# A helical minibinder on a Vogesella acetyltransferase

The surface that the binder covered on its target, a predicted acetyltransferase from Vogesella, lay where the end of a helix met neighbouring strands and loops. Leucines and a valine formed a nonpolar patch there, bordered by charged and polar side chains. All structures and binding outcomes described here were predicted by computer, and none was measured.

Target sequence: MLNWQAAQADDFEALHQLRLAAMRPSLEAVGRYDPPRSRQRFASRFVAQDTRWILLAGERVGFAAMRVAEGYCQLEHLYVHPQAQGRGAGSWALHALQQEARLLGLGIRLAALRDSPANHFYQHLGFVRSHEEEWDIYYLWQP

Starting binder, 63 residues: MSTHERMARNLIKLIRRLIRMIRSGEASEEEVEEKIELIQHLARLFIRAVLESSAFKKFLKSV

Predicted structure:
Amino acid sequence: MLNWQAAQADDFEALHQLRLAAMRPSLEAVGRYDPPRSRQRFASRFVAQDTRWILLAGERVGFAAMRVAEGYCQLEHLYVHPQAQGRGAGSWALHALQQEARLLGLGIRLAALRDSPANHFYQHLGFVRSHEEEWDIYYLWQP
Amino acid sequence: MSTHERMARNLIKLIRRLIRMIRSGEASEEEVEEKIELIQHLARLFIRAVLESSAFKKFLKSV
């Protein structure tokens, strides 16, 4: 059973550790695994009010953060803990976010790290590459 | 119509649908609760978008 749970400001450290665990394999592969820097970057962008835990049978297995920008939804974060991957939590969360954006009458934009497996995941779920930069590939989805 | 006007219209439609669900008595408590939680979440996103908009920030500087 998959559900959301609103995050609180005092969840910051738990969210950071989950994000770090999810990103670790990709960052190690390119020599960029740096927990203090990752923590600083997450802290600078963390907004508890935009953030929800993904619950699988009551267990916090991931989280997502989406905000409304000028004319679109910006998906800032979507992470599932490595030990919980492959159980449908990421797809469930993205489908729920797509439904929320559709109900608001908006598309979704996001960036994925170049060469990460997230690129394949987003393309499979209907996201289209809009452009790319040095470190990131940018995607959009229209309802 | 502006993006905020479209979002507001869509939220009003959802609230009206919730009212109809309650009045009909055909929906379960769980279905009503889920709809309420969804509407609350979307409303929070909408209000946040208005408060962060360039138009609202410009208004604050003018007062």

Two binder helices lay against this surface. From helix 1, Met7 rested on target Val68, Leu104 and Leu106, and Leu14 on target Leu103, while Arg6 and Asn10 hydrogen-bonded to the target backbone. From helix 2, Leu38, Leu42 and Ala49 covered more of the patch, and His41 and Arg48 met its charged border. Each variant was built on, and compared with, the best design so far, called the parent sequence.

## The charged border and positions outside the interface

The first variant had methionine in place of His41 and valine in place of Arg48. His41 had hydrogen-bonded to target Arg52 and Glu100, and Arg48 had lain against target Val47 and formed a salt bridge with Asp50. Computed binding fell sharply. The binder could no longer be placed reliably, plausibly because nonpolar side chains left the border's charges without partners.

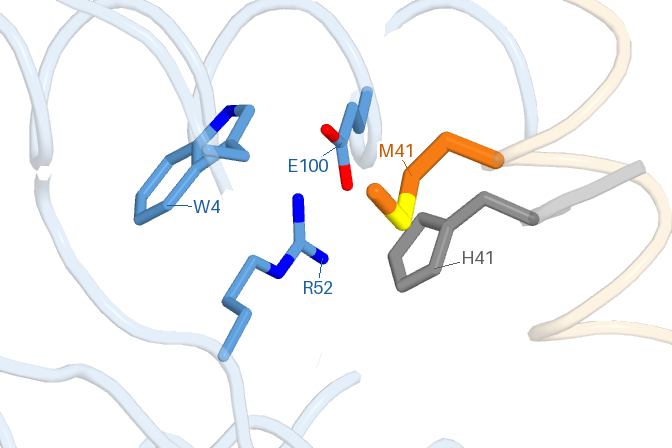
Methionine in place of His41 near target Trp4, Arg52 and Glu100, with the old side chain gray, the new one orange and target residues blue. In every panel, a dashed line is a polar contact in that particular model; a bond that most other predictions lack is treated as absent in the text.

Next came glutamate in place of Arg17 and isoleucine in place of Ala43, neither of which had touched the target consistently. The predicted effect was positive, and this variant became the parent sequence. The new residues also stayed off the target, so contacts did not explain the gain.

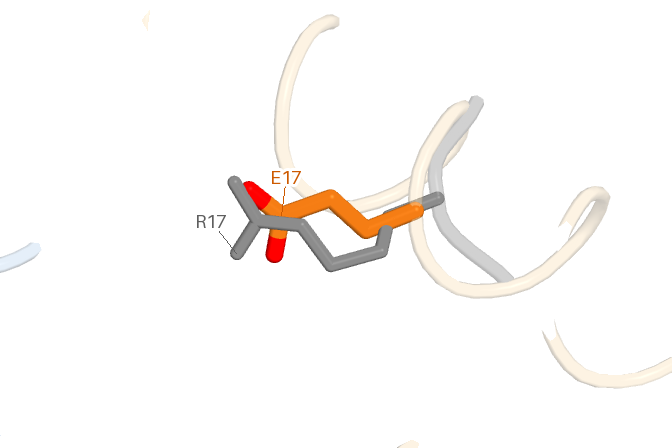
Glutamate in place of Arg17, with no target residue near enough to draw.

## The nonpolar patch

Methionine in place of Asn10 was paired with valine in place of Leu14. In the parent sequence, Asn10 hydrogen-bonded to the backbone of target Leu103 and Leu104, and Leu14 leaned on Leu103. The predicted effect was strongly negative, and no dependable binding arrangement emerged. The end of a helix exposes backbone carbonyls to which asparagine can donate hydrogen bonds and a methionine side chain cannot, which may have contributed.

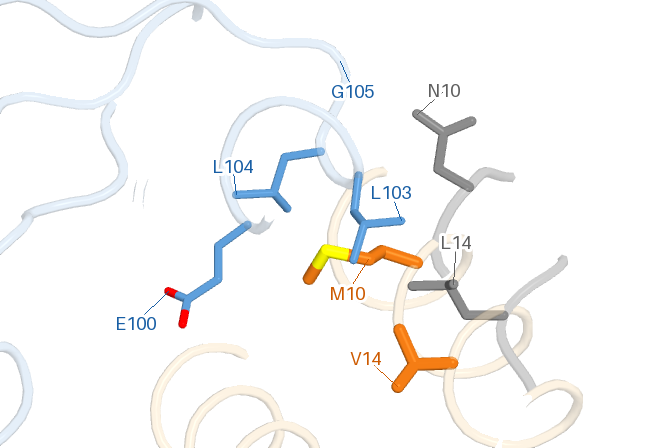
Methionine in place of Asn10 and valine in place of Leu14, beside target Glu100, Leu103, Leu104 and Gly105.

Another variant combined serine in place of Thr3, lysine in place of Leu11 and tryptophan in place of Ala49. Thr3 had grazed target Gly71 and Leu106, Leu11 had grazed target Leu104, and Ala49 had sat against target Val68. Computed binding went far down, leaving the binder's position uncertain. A charge beside the leucine patch or a bulky ring in an alanine's space could each have been responsible.

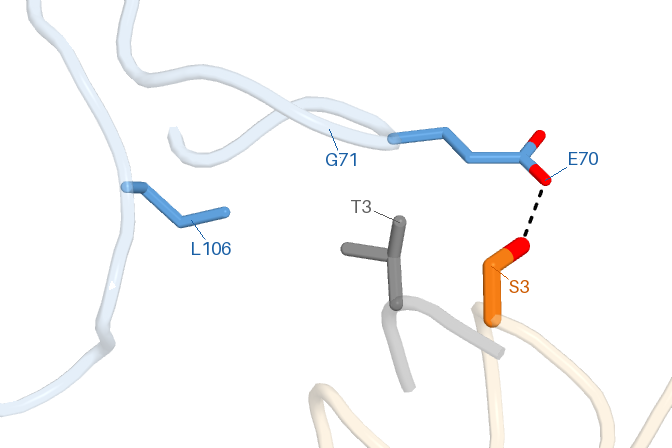
Serine in place of Thr3, near target Glu70, Gly71 and Leu106.

Asparagine in place of Leu42 came with lysine in place of Ala49. Leu42 had nestled among target Glu100, Leu103 and Leu104, while Ala49 met target Val68. The result was a large drop in computed binding, with no trustworthy placement of the binder. Both substitutions put polar groups against largely nonpolar surface, where shedding their water would probably have gone unrewarded.

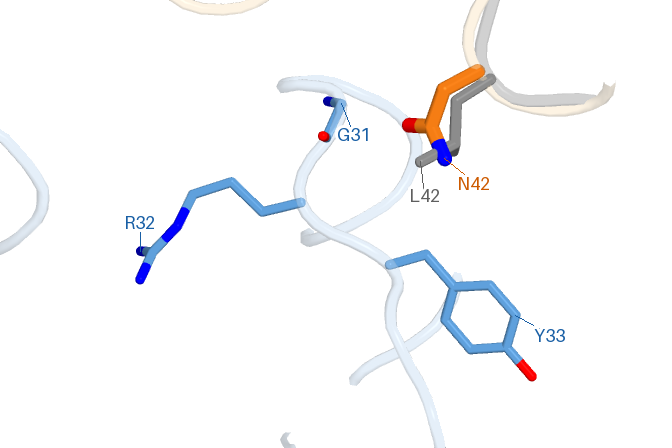
Asparagine in place of Leu42, with the old binder overlaid on the new pose and target Gly31, Arg32 and Tyr33 drawn.

The next pair was isoleucine in place of Leu11, which had brushed target Leu104, and valine in place of Leu42, which had contacted target Glu100, Leu103 and Leu104. The predicted effect was large and negative. Ile11 made no consistent contact, and Val42 reached only Leu104. Binder Met7 lost target Val68, although binder Leu45 gained target Leu104 and binder Ser54 hydrogen-bonded to target Glu70. Valine was perhaps too short to fill the leucine's place, despite being nonpolar.

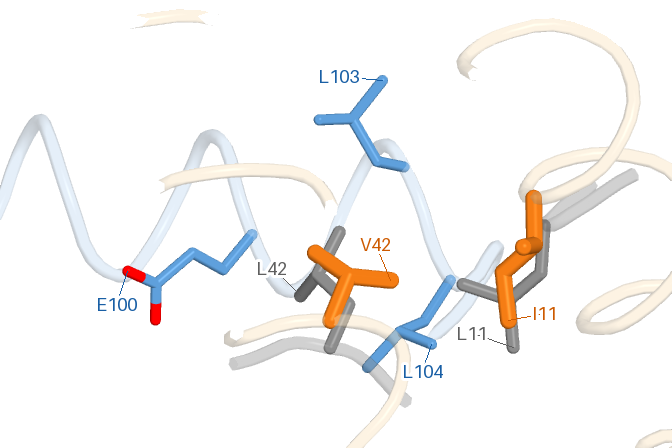
Valine in place of Leu42 and isoleucine in place of Leu11, with target Glu100, Leu103 and Leu104.

Asparagine in place of Arg6, phenylalanine in place of Leu38 and leucine in place of Ala49 were tried together. Arg6 had lightly touched target Gly105 and Leu106, Leu38 had rested on target Leu103, and Ala49 on target Val68. Computed binding dropped steeply. No clear bound arrangement was found, so crowding by the two enlarged side chains remained only a possible cause.

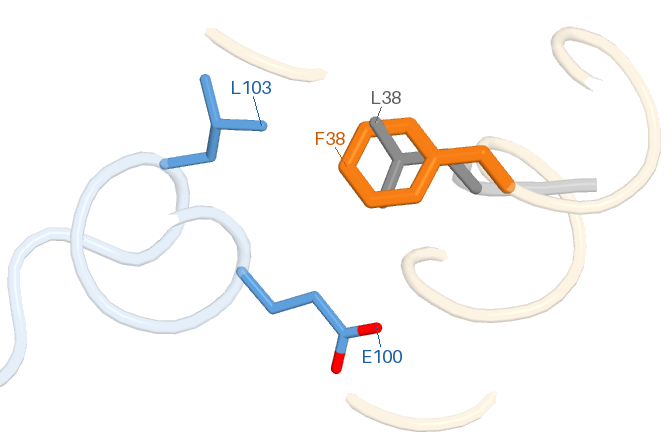
Phenylalanine in place of Leu38, next to target Glu100 and Leu103.

## Around His41 and the binder's periphery

One variant carried arginine in place of Glu30, threonine in place of His41 and proline in place of Ser54. Glu30 had no regular target partner, His41 had bonded to target Arg52 and Glu100, and Ser54 had skimmed target Glu70. Computed binding was essentially unchanged, and the parent sequence was kept. Thr41 only grazed the histidine's partners, while Arg30 and Pro54 behaved like their predecessors. Binder Thr3 settled on target Gly71, and binder Leu45 on target Met66 and Leu104, perhaps offsetting the lost hydrogen bonds.

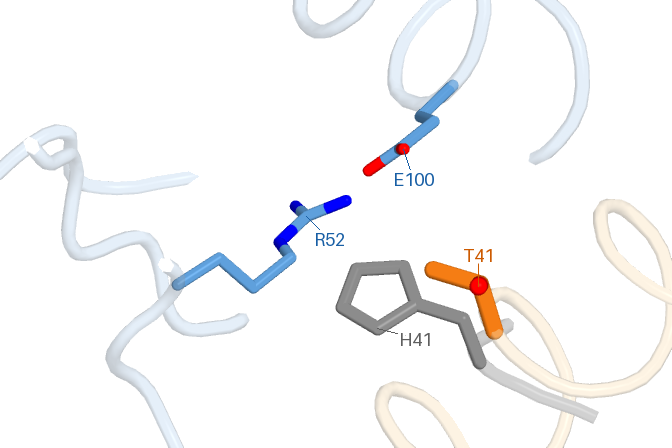
Threonine in place of His41, facing target Arg52 and Glu100.

Asparagine in place of Leu38, tryptophan in place of His41 and tyrosine in place of Ser54 followed. On the target, Leu38 had covered Leu103, His41 had engaged Arg52 and Glu100, and Ser54 had just reached Glu70. The predicted effect was heavily negative. Asn38 made only glancing contact with target Glu100 and Leu103, Trp41 lay on target Asp50 and Arg52 without the histidine's hydrogen bonds, and Tyr54 found no lasting partner. Losing nonpolar cover and polar bonds together was a likely cause.

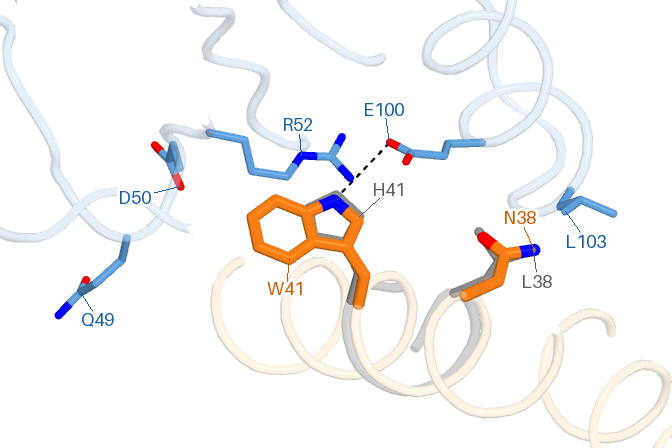
Tryptophan in place of His41 and asparagine in place of Leu38, among target Gln49, Asp50, Arg52, Glu100 and Leu103.

Tyrosine in place of Ala27, in a loop, and methionine in place of Leu60, in helix 3, altered positions outside the interface. The predicted effect was neutral, and neither was retained. Both new side chains remained free of the target, consistent with that result.

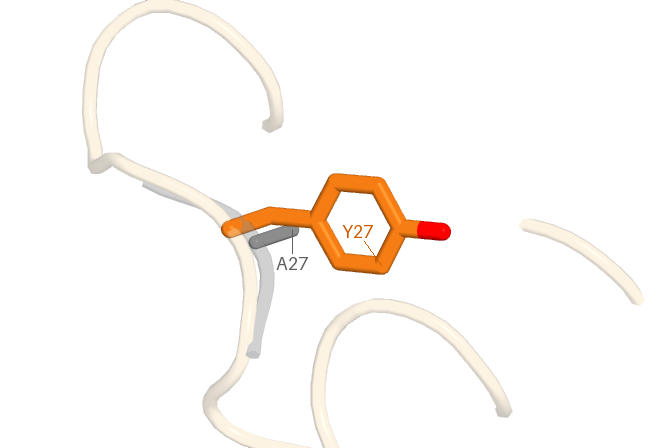
Tyrosine in place of Ala27, with no target residue within drawing range.

Serine in place of Met7 accompanied valine in place of His41. Met7 had spanned target Val68, Leu104 and Leu106, and His41 had bonded to target Arg52 and Glu100. Computed binding went down a long way. Ser7 touched Leu104 and hydrogen-bonded to its backbone but missed Val68 and Leu106, Val41 scarcely reached the charged pair, and binder Thr3 gained target Gly71. Since an earlier variant had tolerated losing the histidine's bonds, the missing methionine was the likelier cause.

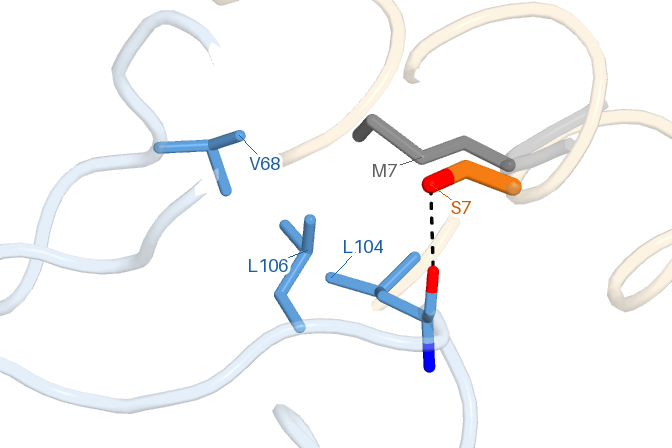
Serine in place of Met7, with target Val68, Leu104 and Leu106.

Lysine in place of Glu26 and alanine in place of Gln40 changed two residues with no consistent target contact. Computed binding went up, and both entered the parent sequence. Neither new residue engaged the target, but binder Leu11 now rested on target Leu104 and binder Arg48 on target Gln49. The benefit was presumably indirect, perhaps through altered overall charge or alanine's preference for helices.

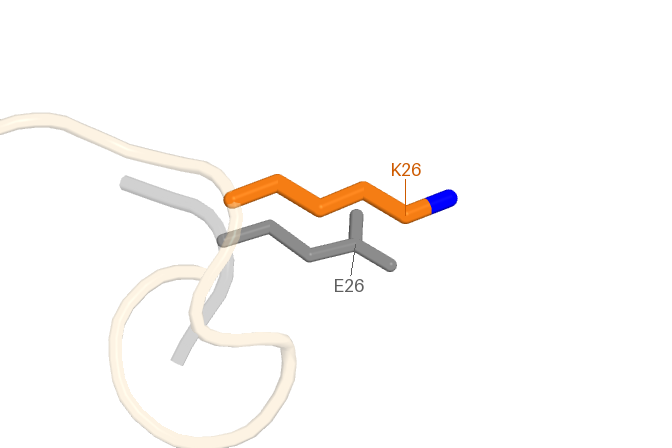
Lysine in place of Glu26, with no target residue close enough to show.

Arginine in place of His41, arginine in place of Leu42 and phenylalanine in place of Arg48 all fell on helix 2. His41 had bonded to target Arg52 and Glu100, Leu42 had lain on target Glu100, Leu103 and Leu104, and Arg48 had bonded to target Gln49 and Asp50. A large negative effect was predicted, and the binder had no well-defined position. Placing charge on the nonpolar patch while removing a salt bridge probably mismatched both parts of the site.

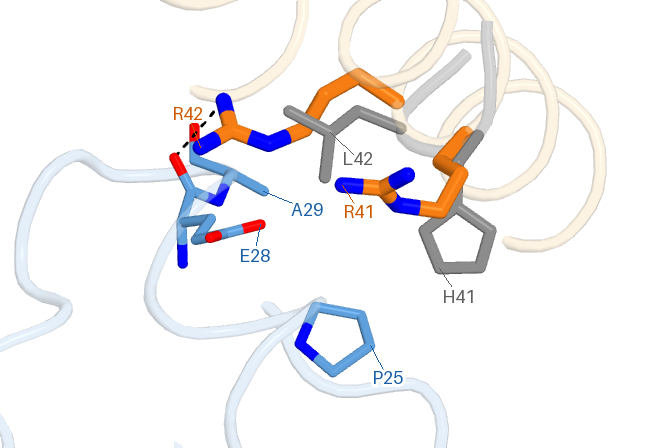
Arginines in place of Leu42 and His41, with the old binder overlaid on the new pose and target Pro25, Glu28 and Ala29 drawn.

## Helix 1 against target Leu103 and Leu104

Isoleucine in place of Leu11 was combined with glutamates in place of Ile12 and Arg16. Of the three, only Leu11 had a regular target contact, with Leu104. Computed binding went down. Ile11 kept that contact and the glutamates stayed off the target, but binder Arg6 lost its hydrogen bond to the backbone of target Gly105. The added negative charges may have unsettled helix 1.

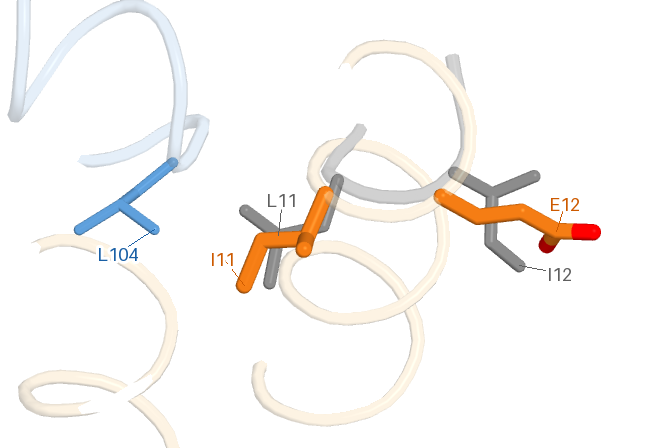
Isoleucine in place of Leu11 and glutamate in place of Ile12, with target Leu104.

Tyrosine in place of Leu14 and leucine in place of Ala49 changed residues that had rested on target Leu103 and Val68, respectively. The predicted effect was severely negative, with no reliable bound arrangement. Every variant enlarging Ala49 had fared this way, suggesting limited room beside Val68, although each had carried other substitutions too.

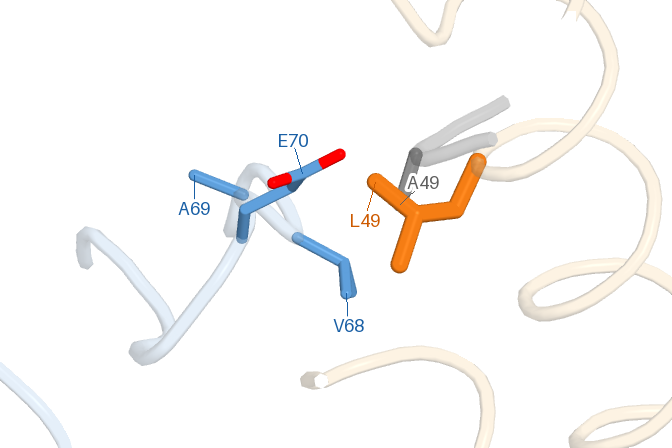
Leucine in place of Ala49, beside target Val68, Ala69 and Glu70.

Isoleucine in place of Leu11 was also tried with serine in place of Leu14 and phenylalanine in place of Lys35. Leu11 had contacted target Leu104, Leu14 had contacted target Leu103, and Lys35 had no steady partner. Computed binding rose, and all three substitutions were carried forward. Ile11 stayed on Leu104, while Ser14 and Phe35 each brushed Leu103. Binder Arg6 now lay against target Gly105, and binder Asn10 traded its hydrogen bond to Leu103 for packing against Leu104. A smaller residue at position 14 may have let helix 1 seat differently, but no substitution was tested alone.

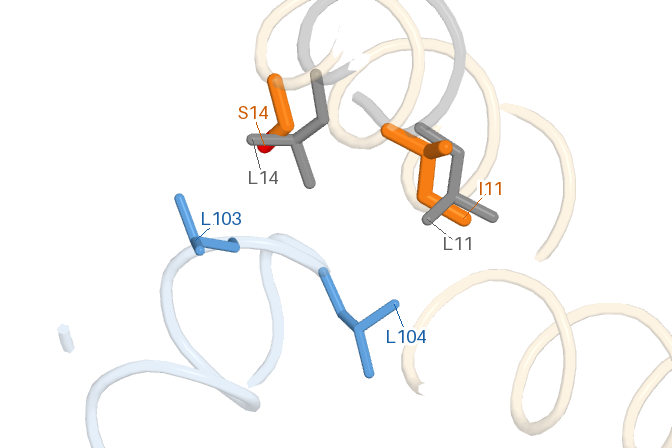
Isoleucine in place of Leu11 and serine in place of Leu14, with target Leu103 and Leu104.

Leucine in place of Ser14 and glutamate in place of Lys26 were joined by valine in place of Ile39. Ser14 had grazed target Leu103, and the other two had lain outside the interface. The predicted effect was negative, so the parent sequence stood. Glu26 and Val39 made no lasting contact. Leu14 again rested on Leu103 and binder Asn10 regained its backbone bond there, while the new packing of binder Arg6 and Asn10 disappeared. This reversal supported a role for position 14 in seating helix 1, though the other substitutions could have shared in the decline.

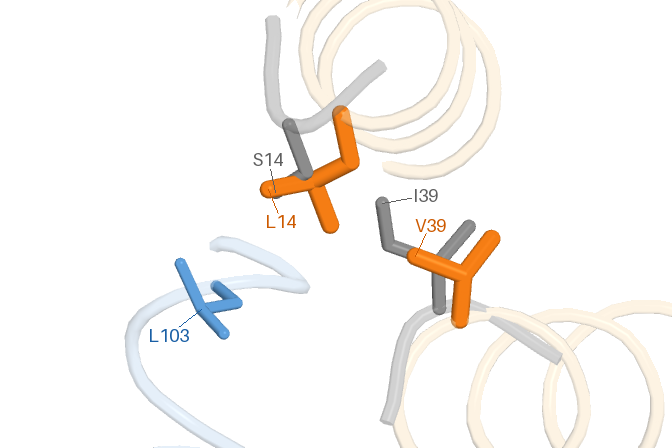
Leucine in place of Ser14 and valine in place of Ile39, with target Leu103.

## The interface as a whole

The best design carried Ile11, Ser14, Glu17, Lys26, Phe35, Ala40 and Ile43. Its computed binding was far above that of the starting design, and its interface was predicted with confidence.

Final sequence: MSTHERMARNIIKSIRELIRMIRSGKASEEEVEEFIELIAHLIRLFIRAVLESSAFKKFLKSV

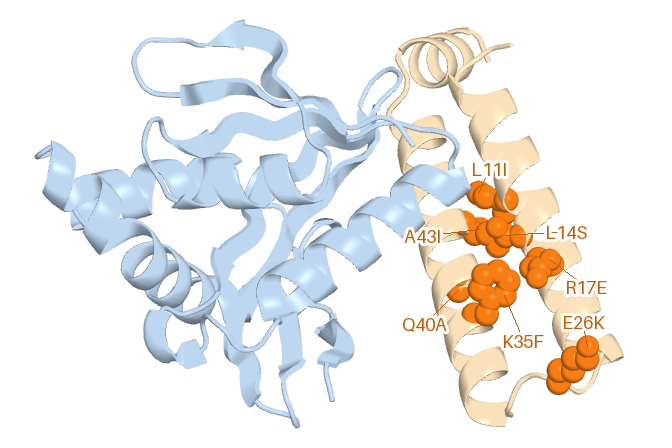
The final complex, with the target pale blue, the binder pale orange and side chains that differ from the start as orange spheres.

The predictions favored nonpolar side chains of the right reach over the target's patch: Met7 across Val68, Leu104 and Leu106, Ile11 on Leu104, and Leu38 and Leu42 around Leu103. They favored small residues at binder position 49 and, in the company of Ile11 and Phe35, at position 14. Around the edge they favored polar partners, with Arg6 bonded to the backbone of target Gly105, Asn10 beside target Leu104, and Arg48 meeting target Gln49 and Asp50. His41 suited target Arg52 and Glu100, although threonine was tolerated there in one combination.

The predictions disfavored variants that shortened Met7 or Leu42, made binder positions 11, 38 or 42 polar, enlarged Ala49, or made Asn10 or Arg48 nonpolar. These preferences were all inferred from grouped substitutions. Every predicted gain left Met7, Leu38, His41, Leu42, Arg48 and Ala49 intact and changed only residues at the edge of the interface or beyond it.